# Single mutations in a minibinder designed against a Sutterellaceae thioesterase domain

The starting design is a 91-residue minibinder that lays its first strand along a strand of its target, a thioesterase domain-containing protein from Sutterellaceae, and rests its first helix on a neighboring surface. All structures and binding effects here are computed, not measured.

Target sequence: MHSVFSKPFTIHFSDCDSTGLVFHPHFFRWAVDTEEAFFREILGEKIFGPGVTDQIYAPMAGIQAEFSAPLRAGDKVEFRLWIEQLGWSSIRWAFEIMKDDSPAVKIAETLVFTQLQPDGTFKAMEITENYRRKMAPYVKDDDEPGLRFRS

Starting design: GRKRRLIMIVLYNYPISEEKAIAFGKELARMLKEFGGKPISAFELKRRKDGTLVLEIYQDDPDAEDEEPFDPDAEPIYIIDENGNVIPVEN

Computed backbone of the complex, before any changes:
């Protein structure tokens, strides 16, 4: 049984189109926001950007999403984040938006940690032992079915 | 030949209009470009056998061999090209 990083959220009118439904690209922004909160709160890491030491980046390598129910302005939801798989340089995140104890949105996202080199290129880098230890409680067991999408 | 990698799959498990799915695909293209990835080569809006929509997003990647669709039985409806043009399939 793994831990889940969880944040309550209320959907704002500014997140929605003229029909009151969430504009779907915001789901990906919220996944990234939740990942940044995890880095900050669990790993103790400041947000990536200019002036951050070591020039460490985590570009996205792939995303799979399933939208199962519409979300509307005023909905009270729960953002849930955990790790499906932790590799040498990569994290496969699982993100869900829960409404009424049911996932309305499921996103699986793979990030690859990279470091900017002095010559301007990016090179995959090993996730440190310190990070692995802090992330380990949130990693799904290999024998669990994981985040599932309709095929 | 040109290589492309399937980088994003969006499954809709409830009714959504093709117009909304297209508008969503266009905005996703803009966002993915802003995140500094390799160029997006195509967005393909498809209809699955059960009538639901799926959006498949491809990126040019000369180092990849990932050209298989997520759902090979899904029928393509529209292609959204790198300039945002919406092209009906078989029209």
């Amino acid at each position: 049984m793994h831990s889940v990083f969880s944040k309550p959220f209320t959907i704002h009118f500014s997140d929605c189109d003229s029909t009151g439904l969430v504009f779907h690209p915001h789901f990906f922004r919220w996944a990234v926001d939740t990942e940044e909160a995890f880095f900050r709160e669990i790993l103790g890491e400041k947000i990536f950007g200019p002036g951050v030491t070591d020039q460490i980046y985590a570009p996205m390598a792939g995303i799979q999403a399933e939208f199962s129910a519409p979300l509307r302005a005023g909905d009270k939801v729960e953002f849930r984040l955990w790790i499906e798989q932790l590799g040498w340089s990569s994290i496969r995140w699982a993100f869900e938006i829960m409404k009424d104890d049911s996932p309305a949105v499921k996103i699986a996202e793979t990030l690859v940690f990279t470091q900017l080199q002095p010559d301007g290129t990016f090179k995959a880098m090993e996730i440190t032992e310190n990070y692995r230890r802090k992330m380990a409680p949130y990693v799904k067991d290999d024998d669990e079915p994981g985040l599932r999408f309709r095929s | 030949g040109r290589k492309r990698r399937l980088i994003m799959i969006v499954l809709y498990n409830y009714p959504i209009s093709e117009e909304k799915a297209i508008a969503f695909g266009k905005e996703l293209a803009r966002m993915l470009k802003e995140f500094g990835g390799k160029p997006i080569s195509a967005f393909e809006l498809k209809r699955r056998k059960d009538g639901t929509l799926v959006l498949e997003i491809y990126q040019d990647d000369p180092d990849a061999e990932d050209e298989e669709p997520f759902d090979p039985d899904a029928e393509p409806i529209y292609i959204i090209d790198e300039n945002g043009n919406v092209i009906p399939v078989e029209n």

Binder residues Ile7, Ile9, Leu11 and Asn13 form backbone hydrogen bonds with target Ile63, Ala65 and Phe67. The binder helix covers target Phe23, His24, Pro25 and Phe28. Salt bridges join binder Lys20 to target Asp17 and binder Asp50 to target Arg150. Each variant is built from, and compared with, the best design so far, called the working design.

## 1. N13H

As a result of N13H, predicted affinity toward the target falls. Binder Asn13, in the loop after the first strand, hydrogen-bonds to target Glu66 and Arg150 and to the backbone of Phe67. Histidine keeps these interactions, so the contacts do not explain the loss. Asn13 stays.

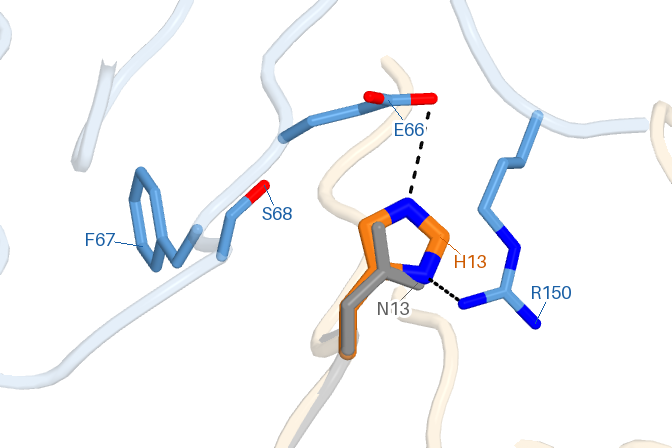
N13H beside target Glu66, Phe67, Ser68 and Arg150, with the old side chain gray, the new one orange and target residues blue. In every panel, a dashed line is a polar contact in that particular model; some don't hold up in repeat predictions, and the text doesn't count them.

## 2. M8Q

For M8Q, modelled binding deteriorates sharply. Binder Met8, on the first strand, lies against target Phe28 and Ile63, whereas glutamine only grazes Gln64 and Ala65. The backbone bonds from binder Ile7 and Ile9 to target Ile63 also disappear. A polar amide probably suits this hydrophobic patch poorly and unsettles the strand pairing. Met8 is retained.

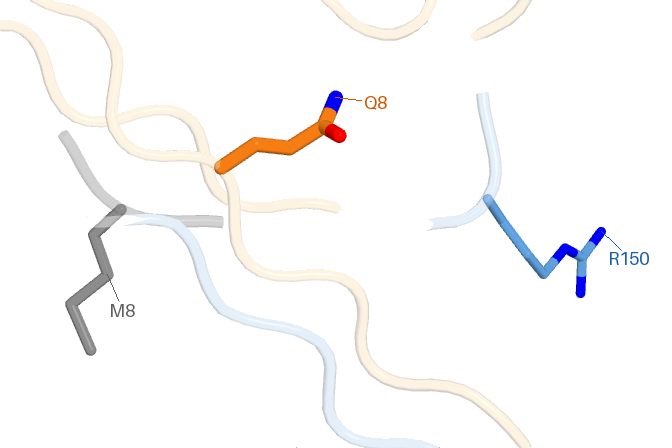
M8Q, with the old binder laid onto the new pose and target Arg150 drawn.

## 3. V10Y

V10Y, compared with the working design, produces far looser predicted binding. Both valine and tyrosine at this strand position touch target Phe67, but binder Met8 loses its contact with target Phe28. The large ring may crowd a space that fits valine. The mutation is dropped.

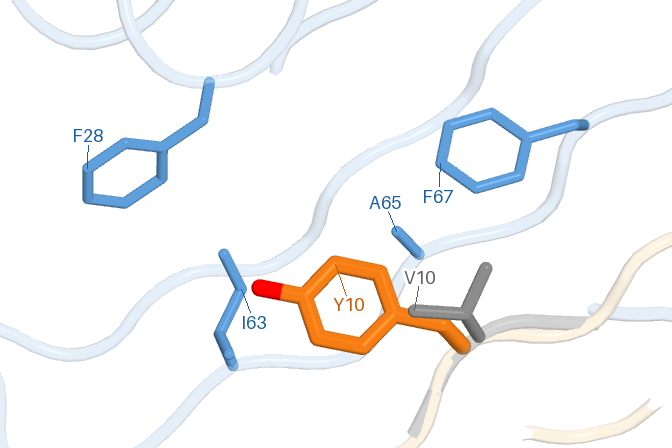
V10Y among target Phe28, Ile63, Ala65 and Phe67.

## 4. G84D

The G84D variant is set against the working design, and its computed binding is superior. Neither residue at this position, in the binder's fifth strand, makes steady contact with the target. Elsewhere, binder Ile7 gains contact with target Ala61 and binder Met31 with target Phe28, while binder Arg48 stops resting on target Ser151. The benefit is presumably indirect, and its cause is unclear. G84D is carried forward.

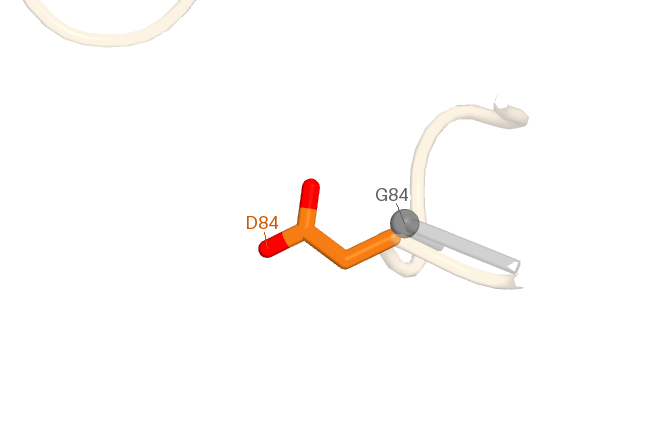
G84D, with no target residue close enough to be drawn.

## 5. L11N

The predicted consequence of L11N is preserved binding. Like leucine, asparagine at this strand position lies against target Glu66 and keeps the backbone bonds to Ala65 and Phe67. The position seems to contribute mainly through its backbone. Leu11 stays.

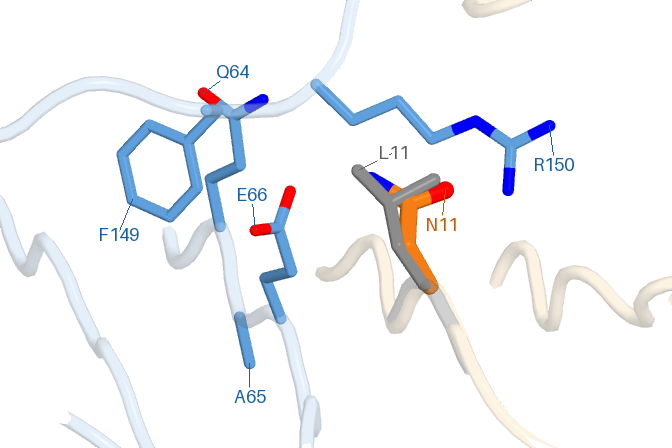
L11N near target Gln64, Ala65, Glu66, Phe149 and Arg150.

## 6. F24D

Binding under F24D is predicted to improve. In the working design, binder Phe24 of the first helix touches target Phe23, His24 and Pro25. Aspartate gives up the Phe23 contact, keeps the others and adds a hydrogen bond to His24. A carboxylate is a good partner for a histidine ring, which plausibly outweighs the lost hydrophobic surface. F24D joins G84D in the working design.

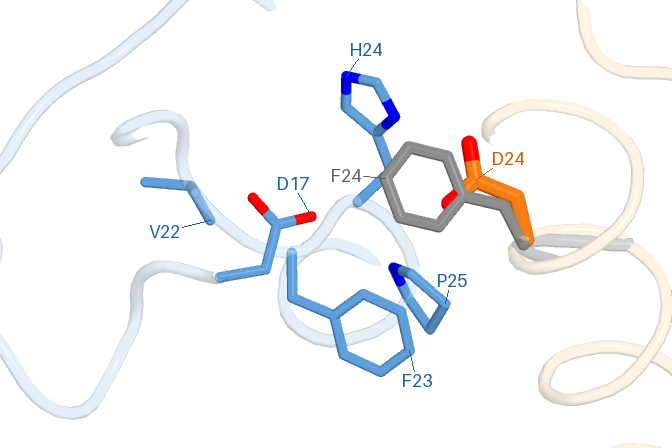
F24D near target Asp17, Val22, Phe23, His24 and Pro25.

## 7. D24I

With D24I, computed affinity drops. Isoleucine still touches target His24 but cannot hydrogen-bond to it through its side chain, and it loses target Pro25. Binder Tyr12 also loses contact with target His24. Both hydrophobic residues tested here thus fare worse than aspartate, which suggests that the polar bond matters. Asp24 is kept.

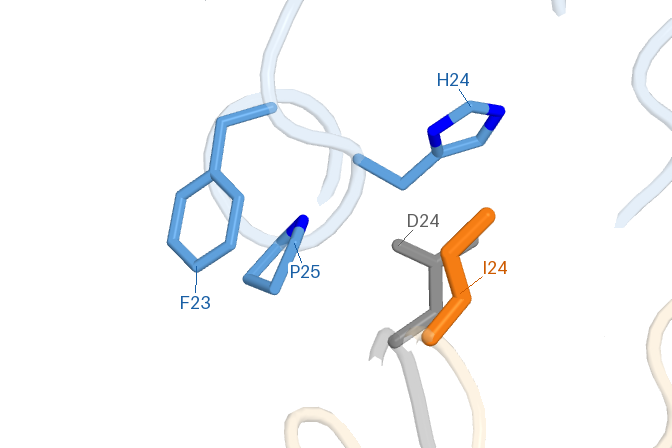
D24I beside target Phe23, His24 and Pro25.

## 8. L28K

For L28K, predicted binding deteriorates greatly. Binder Leu28, one helical turn beyond Asp24, rests on target Pro25. Lysine touches target Phe67 instead, and the bond between binder Asp24 and target His24 is lost. Placing a charge among nonpolar rings is probably costly. Leu28 stays.

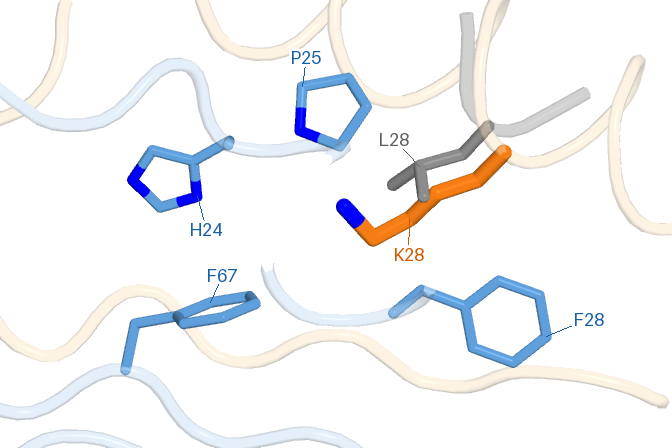
L28K among target His24, Pro25, Phe28 and Phe67.

## 9. L28F

L28F produces tighter modelled binding than the working design. Phenylalanine keeps leucine's contact with target Pro25 and extends to target Phe28 and Phe67. Lysine also reaches Phe67, so the gain likely comes from filling this ring-lined site with a large, uncharged surface. The working design becomes F24D/L28F/G84D.

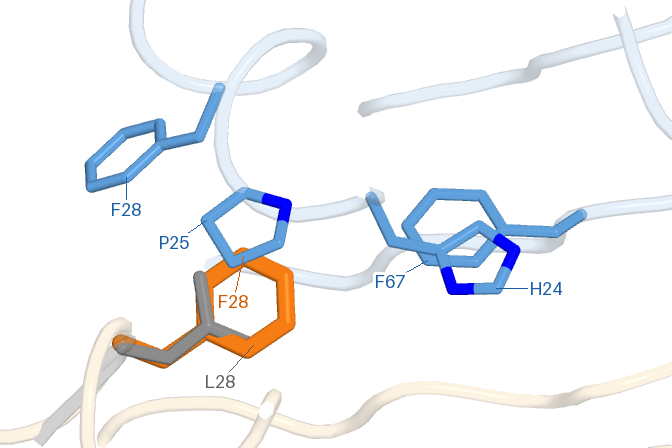
L28F among target His24, Pro25, Phe28 and Phe67.

## 10. M8E

The M8E variant proves inferior to the working design in predicted binding. Glutamate keeps methionine's contact with target Ile63, but binder Leu32 loses target Phe28. As with glutamine, a polar group appears unwelcome beside this hydrophobic part of the target. Met8 is retained.

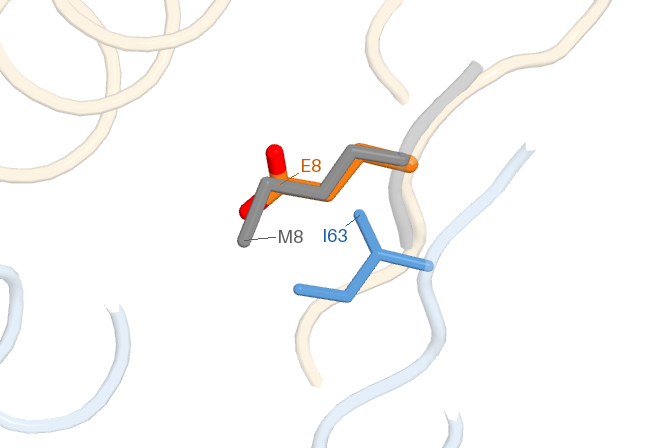
M8E beside target Ile63.

## 11. I9Q

The computed consequence of I9Q is essentially unchanged binding. Binder Ile9 leans on target Gln64, and glutamine replaces that contact with a hydrogen bond while keeping the backbone pairing with Ile63 and Ala65. Side chains alternate sides along a strand, so position 9 faces a more polar surface than position 8, which may explain its tolerance. Ile9 stays.

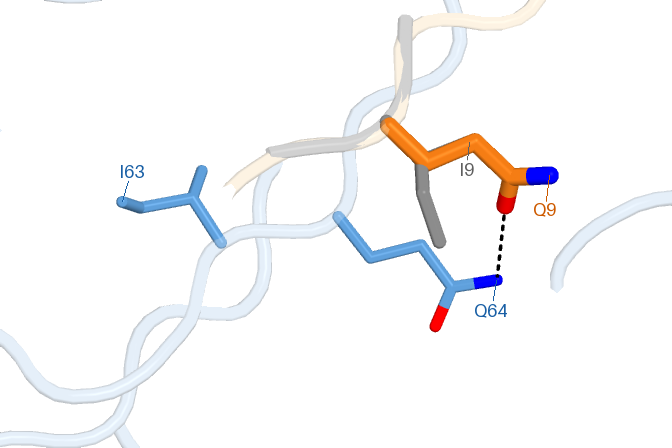
I9Q beside target Ile63 and Gln64.

## 12. N13R

Modelled binding under N13R is preserved. Arginine exchanges asparagine's hydrogen bond to target Glu66 for a salt bridge, touches Phe67 and Ser68, and keeps the backbone bond. Nearby target Arg150 may offset the attraction. The mutation is not adopted.

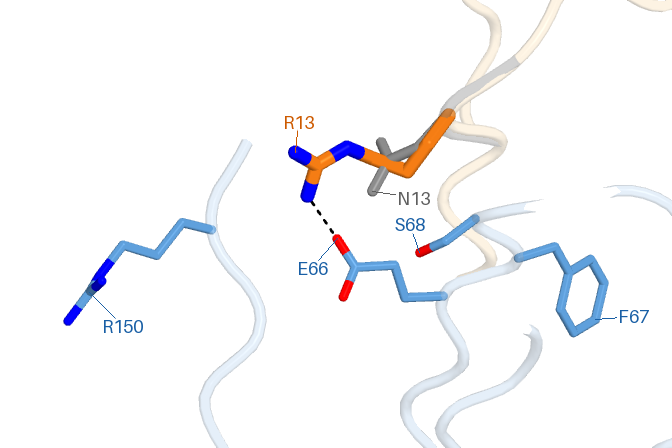
N13R near target Glu66, Phe67, Ser68 and Arg150.

## 13. E44I

As a result of E44I, predicted affinity is neither gained nor lost. Position 44, in the binder's second strand, has no steady target contact as glutamate or isoleucine, so removing its charge plausibly matters little. Glu44 stays.

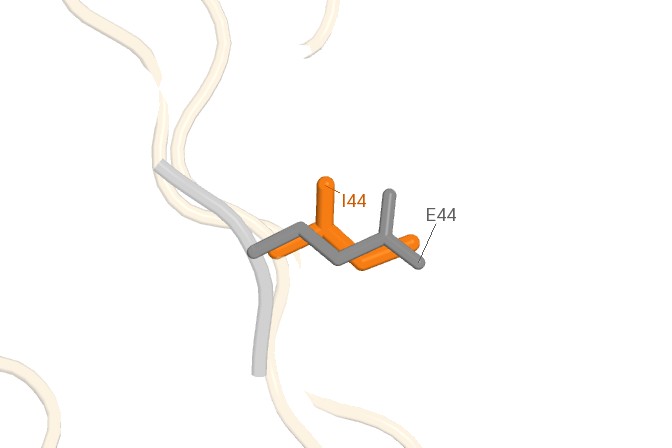
E44I, with no target residue close enough to be drawn.

## 14. Y12F

For Y12F, computed binding persists about unchanged. Binder Tyr12, at the end of the first strand, sits against target His24 and Phe67, and phenylalanine does the same. The hydroxyl appears dispensable in this background. Tyr12 is kept.

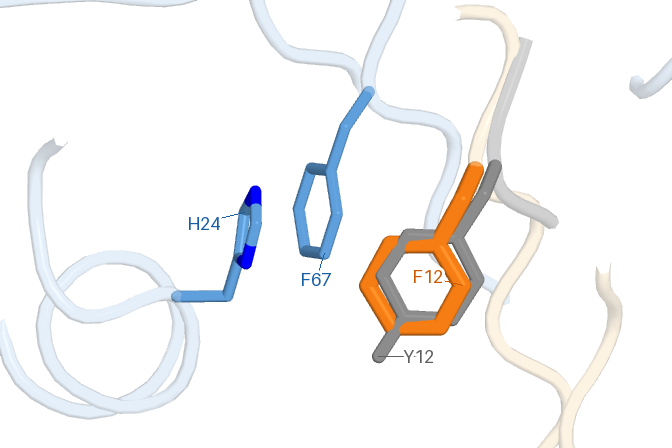
Y12F beside target His24 and Phe67.

## 15. N13D

N13D produces predicted binding equivalent to that of the working design. Aspartate forms a salt bridge with target Arg150 and a hydrogen bond to Ser68, but asparagine's bond to Glu66 gives way to a close approach of like charges. Attraction and repulsion may cancel, mirroring the arginine variant. Asn13 stays.

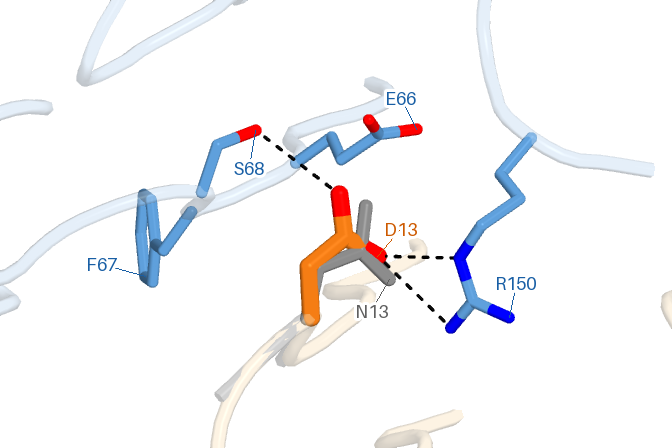
N13D near target Glu66, Phe67, Ser68 and Arg150.

## 16. M31Q

The M31Q variant is about level with the working design in modelled binding. Binder Met31, in the first helix, touches target Pro25, Phe28 and Arg29. Glutamine loses Arg29 but hydrogen-bonds to the backbone of Pro25, apparently an even trade. Met31 is retained.

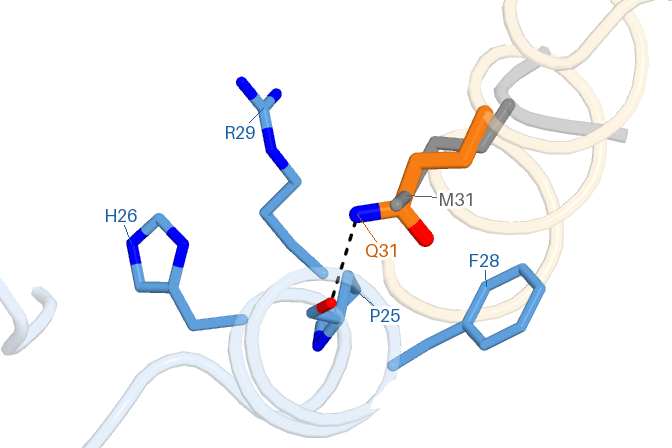
M31Q near target Pro25, His26, Phe28 and Arg29.

## 17. L11W

The predicted consequence of L11W is little change in binding. Tryptophan keeps leucine's backbone bonds and its contact with target Glu66, and also reaches Gln64, Phe149 and Arg150. The added surface brings no clear benefit, again suggesting that the backbone matters most here. Leu11 stays.

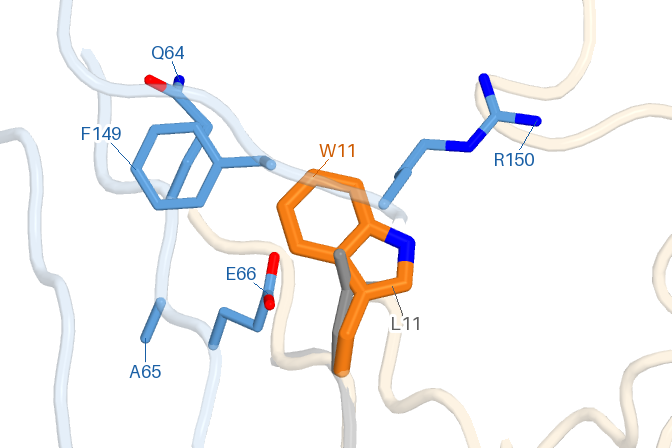
L11W near target Gln64, Ala65, Glu66, Phe149 and Arg150.

## 18. N13Q

Binding under N13Q is expected to be preserved. The longer amide hydrogen-bonds to target Arg150 instead of Glu66, while the backbone bond to Phe67 holds. One polar partner seems to serve as well as the other. Asn13 is kept.

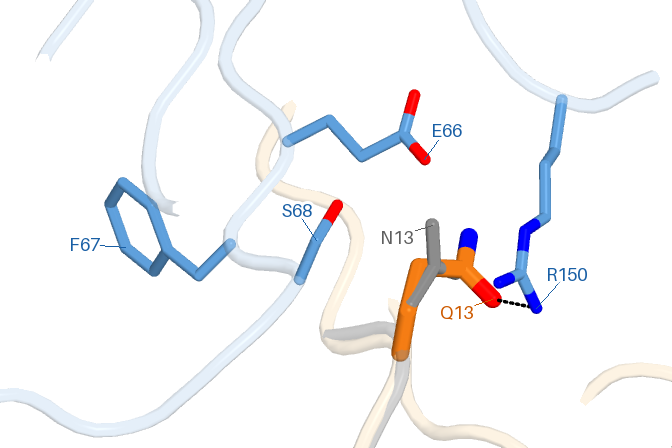
N13Q near target Glu66, Phe67, Ser68 and Arg150.

## Final design

The best design overall is F24D/L28F/G84D. Its predicted binding is far better than that of the starting design, and its interface is modelled with confidence.

Final sequence: GRKRRLIMIVLYNYPISEEKAIADGKEFARMLKEFGGKPISAFELKRRKDGTLVLEIYQDDPDAEDEEPFDPDAEPIYIIDENDNVIPVEN

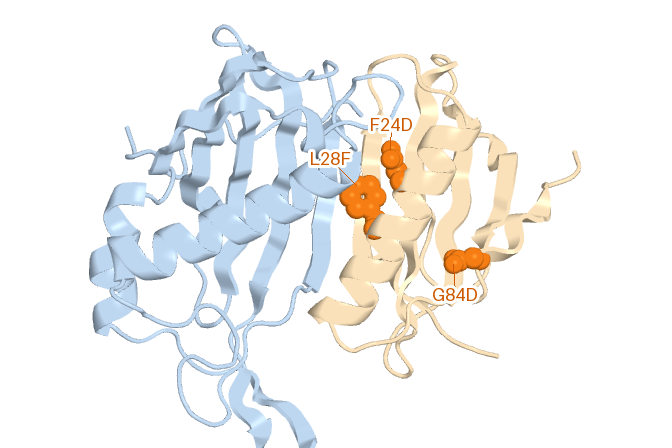
The final complex, with the target pale blue, the binder pale orange and the side chains that differ from the start as orange spheres.

## What the target wants from a binder

The predictions favor a binder strand whose backbone, at positions 7, 9, 11 and 13, pairs with target Ile63, Ala65 and Phe67. The side chains at 9 and 11 can be polar or hydrophobic. Position 13, near target Glu66 and Arg150, accepts an amide, arginine or aspartate, although histidine fares worse in the starting background.

The strand's other face is more selective. The predictions favor hydrophobic methionine at binder position 8 against target Ile63 and compact valine at 10 against target Phe67, while either aromatic ring tested serves at 12.

On the binder helix, they favor aspartate at 24, hydrogen-bonded to target His24, and phenylalanine at 28, nestled among target Pro25, Phe28 and Phe67. Position 31 takes methionine or glutamine. Away from the interface, aspartate at 84 is favored for reasons the contacts leave open.

The choices to avoid, by these predictions, are a polar or charged residue at binder position 8, a bulky ring at 10, a purely hydrophobic side chain at 24 and a positive charge at 28.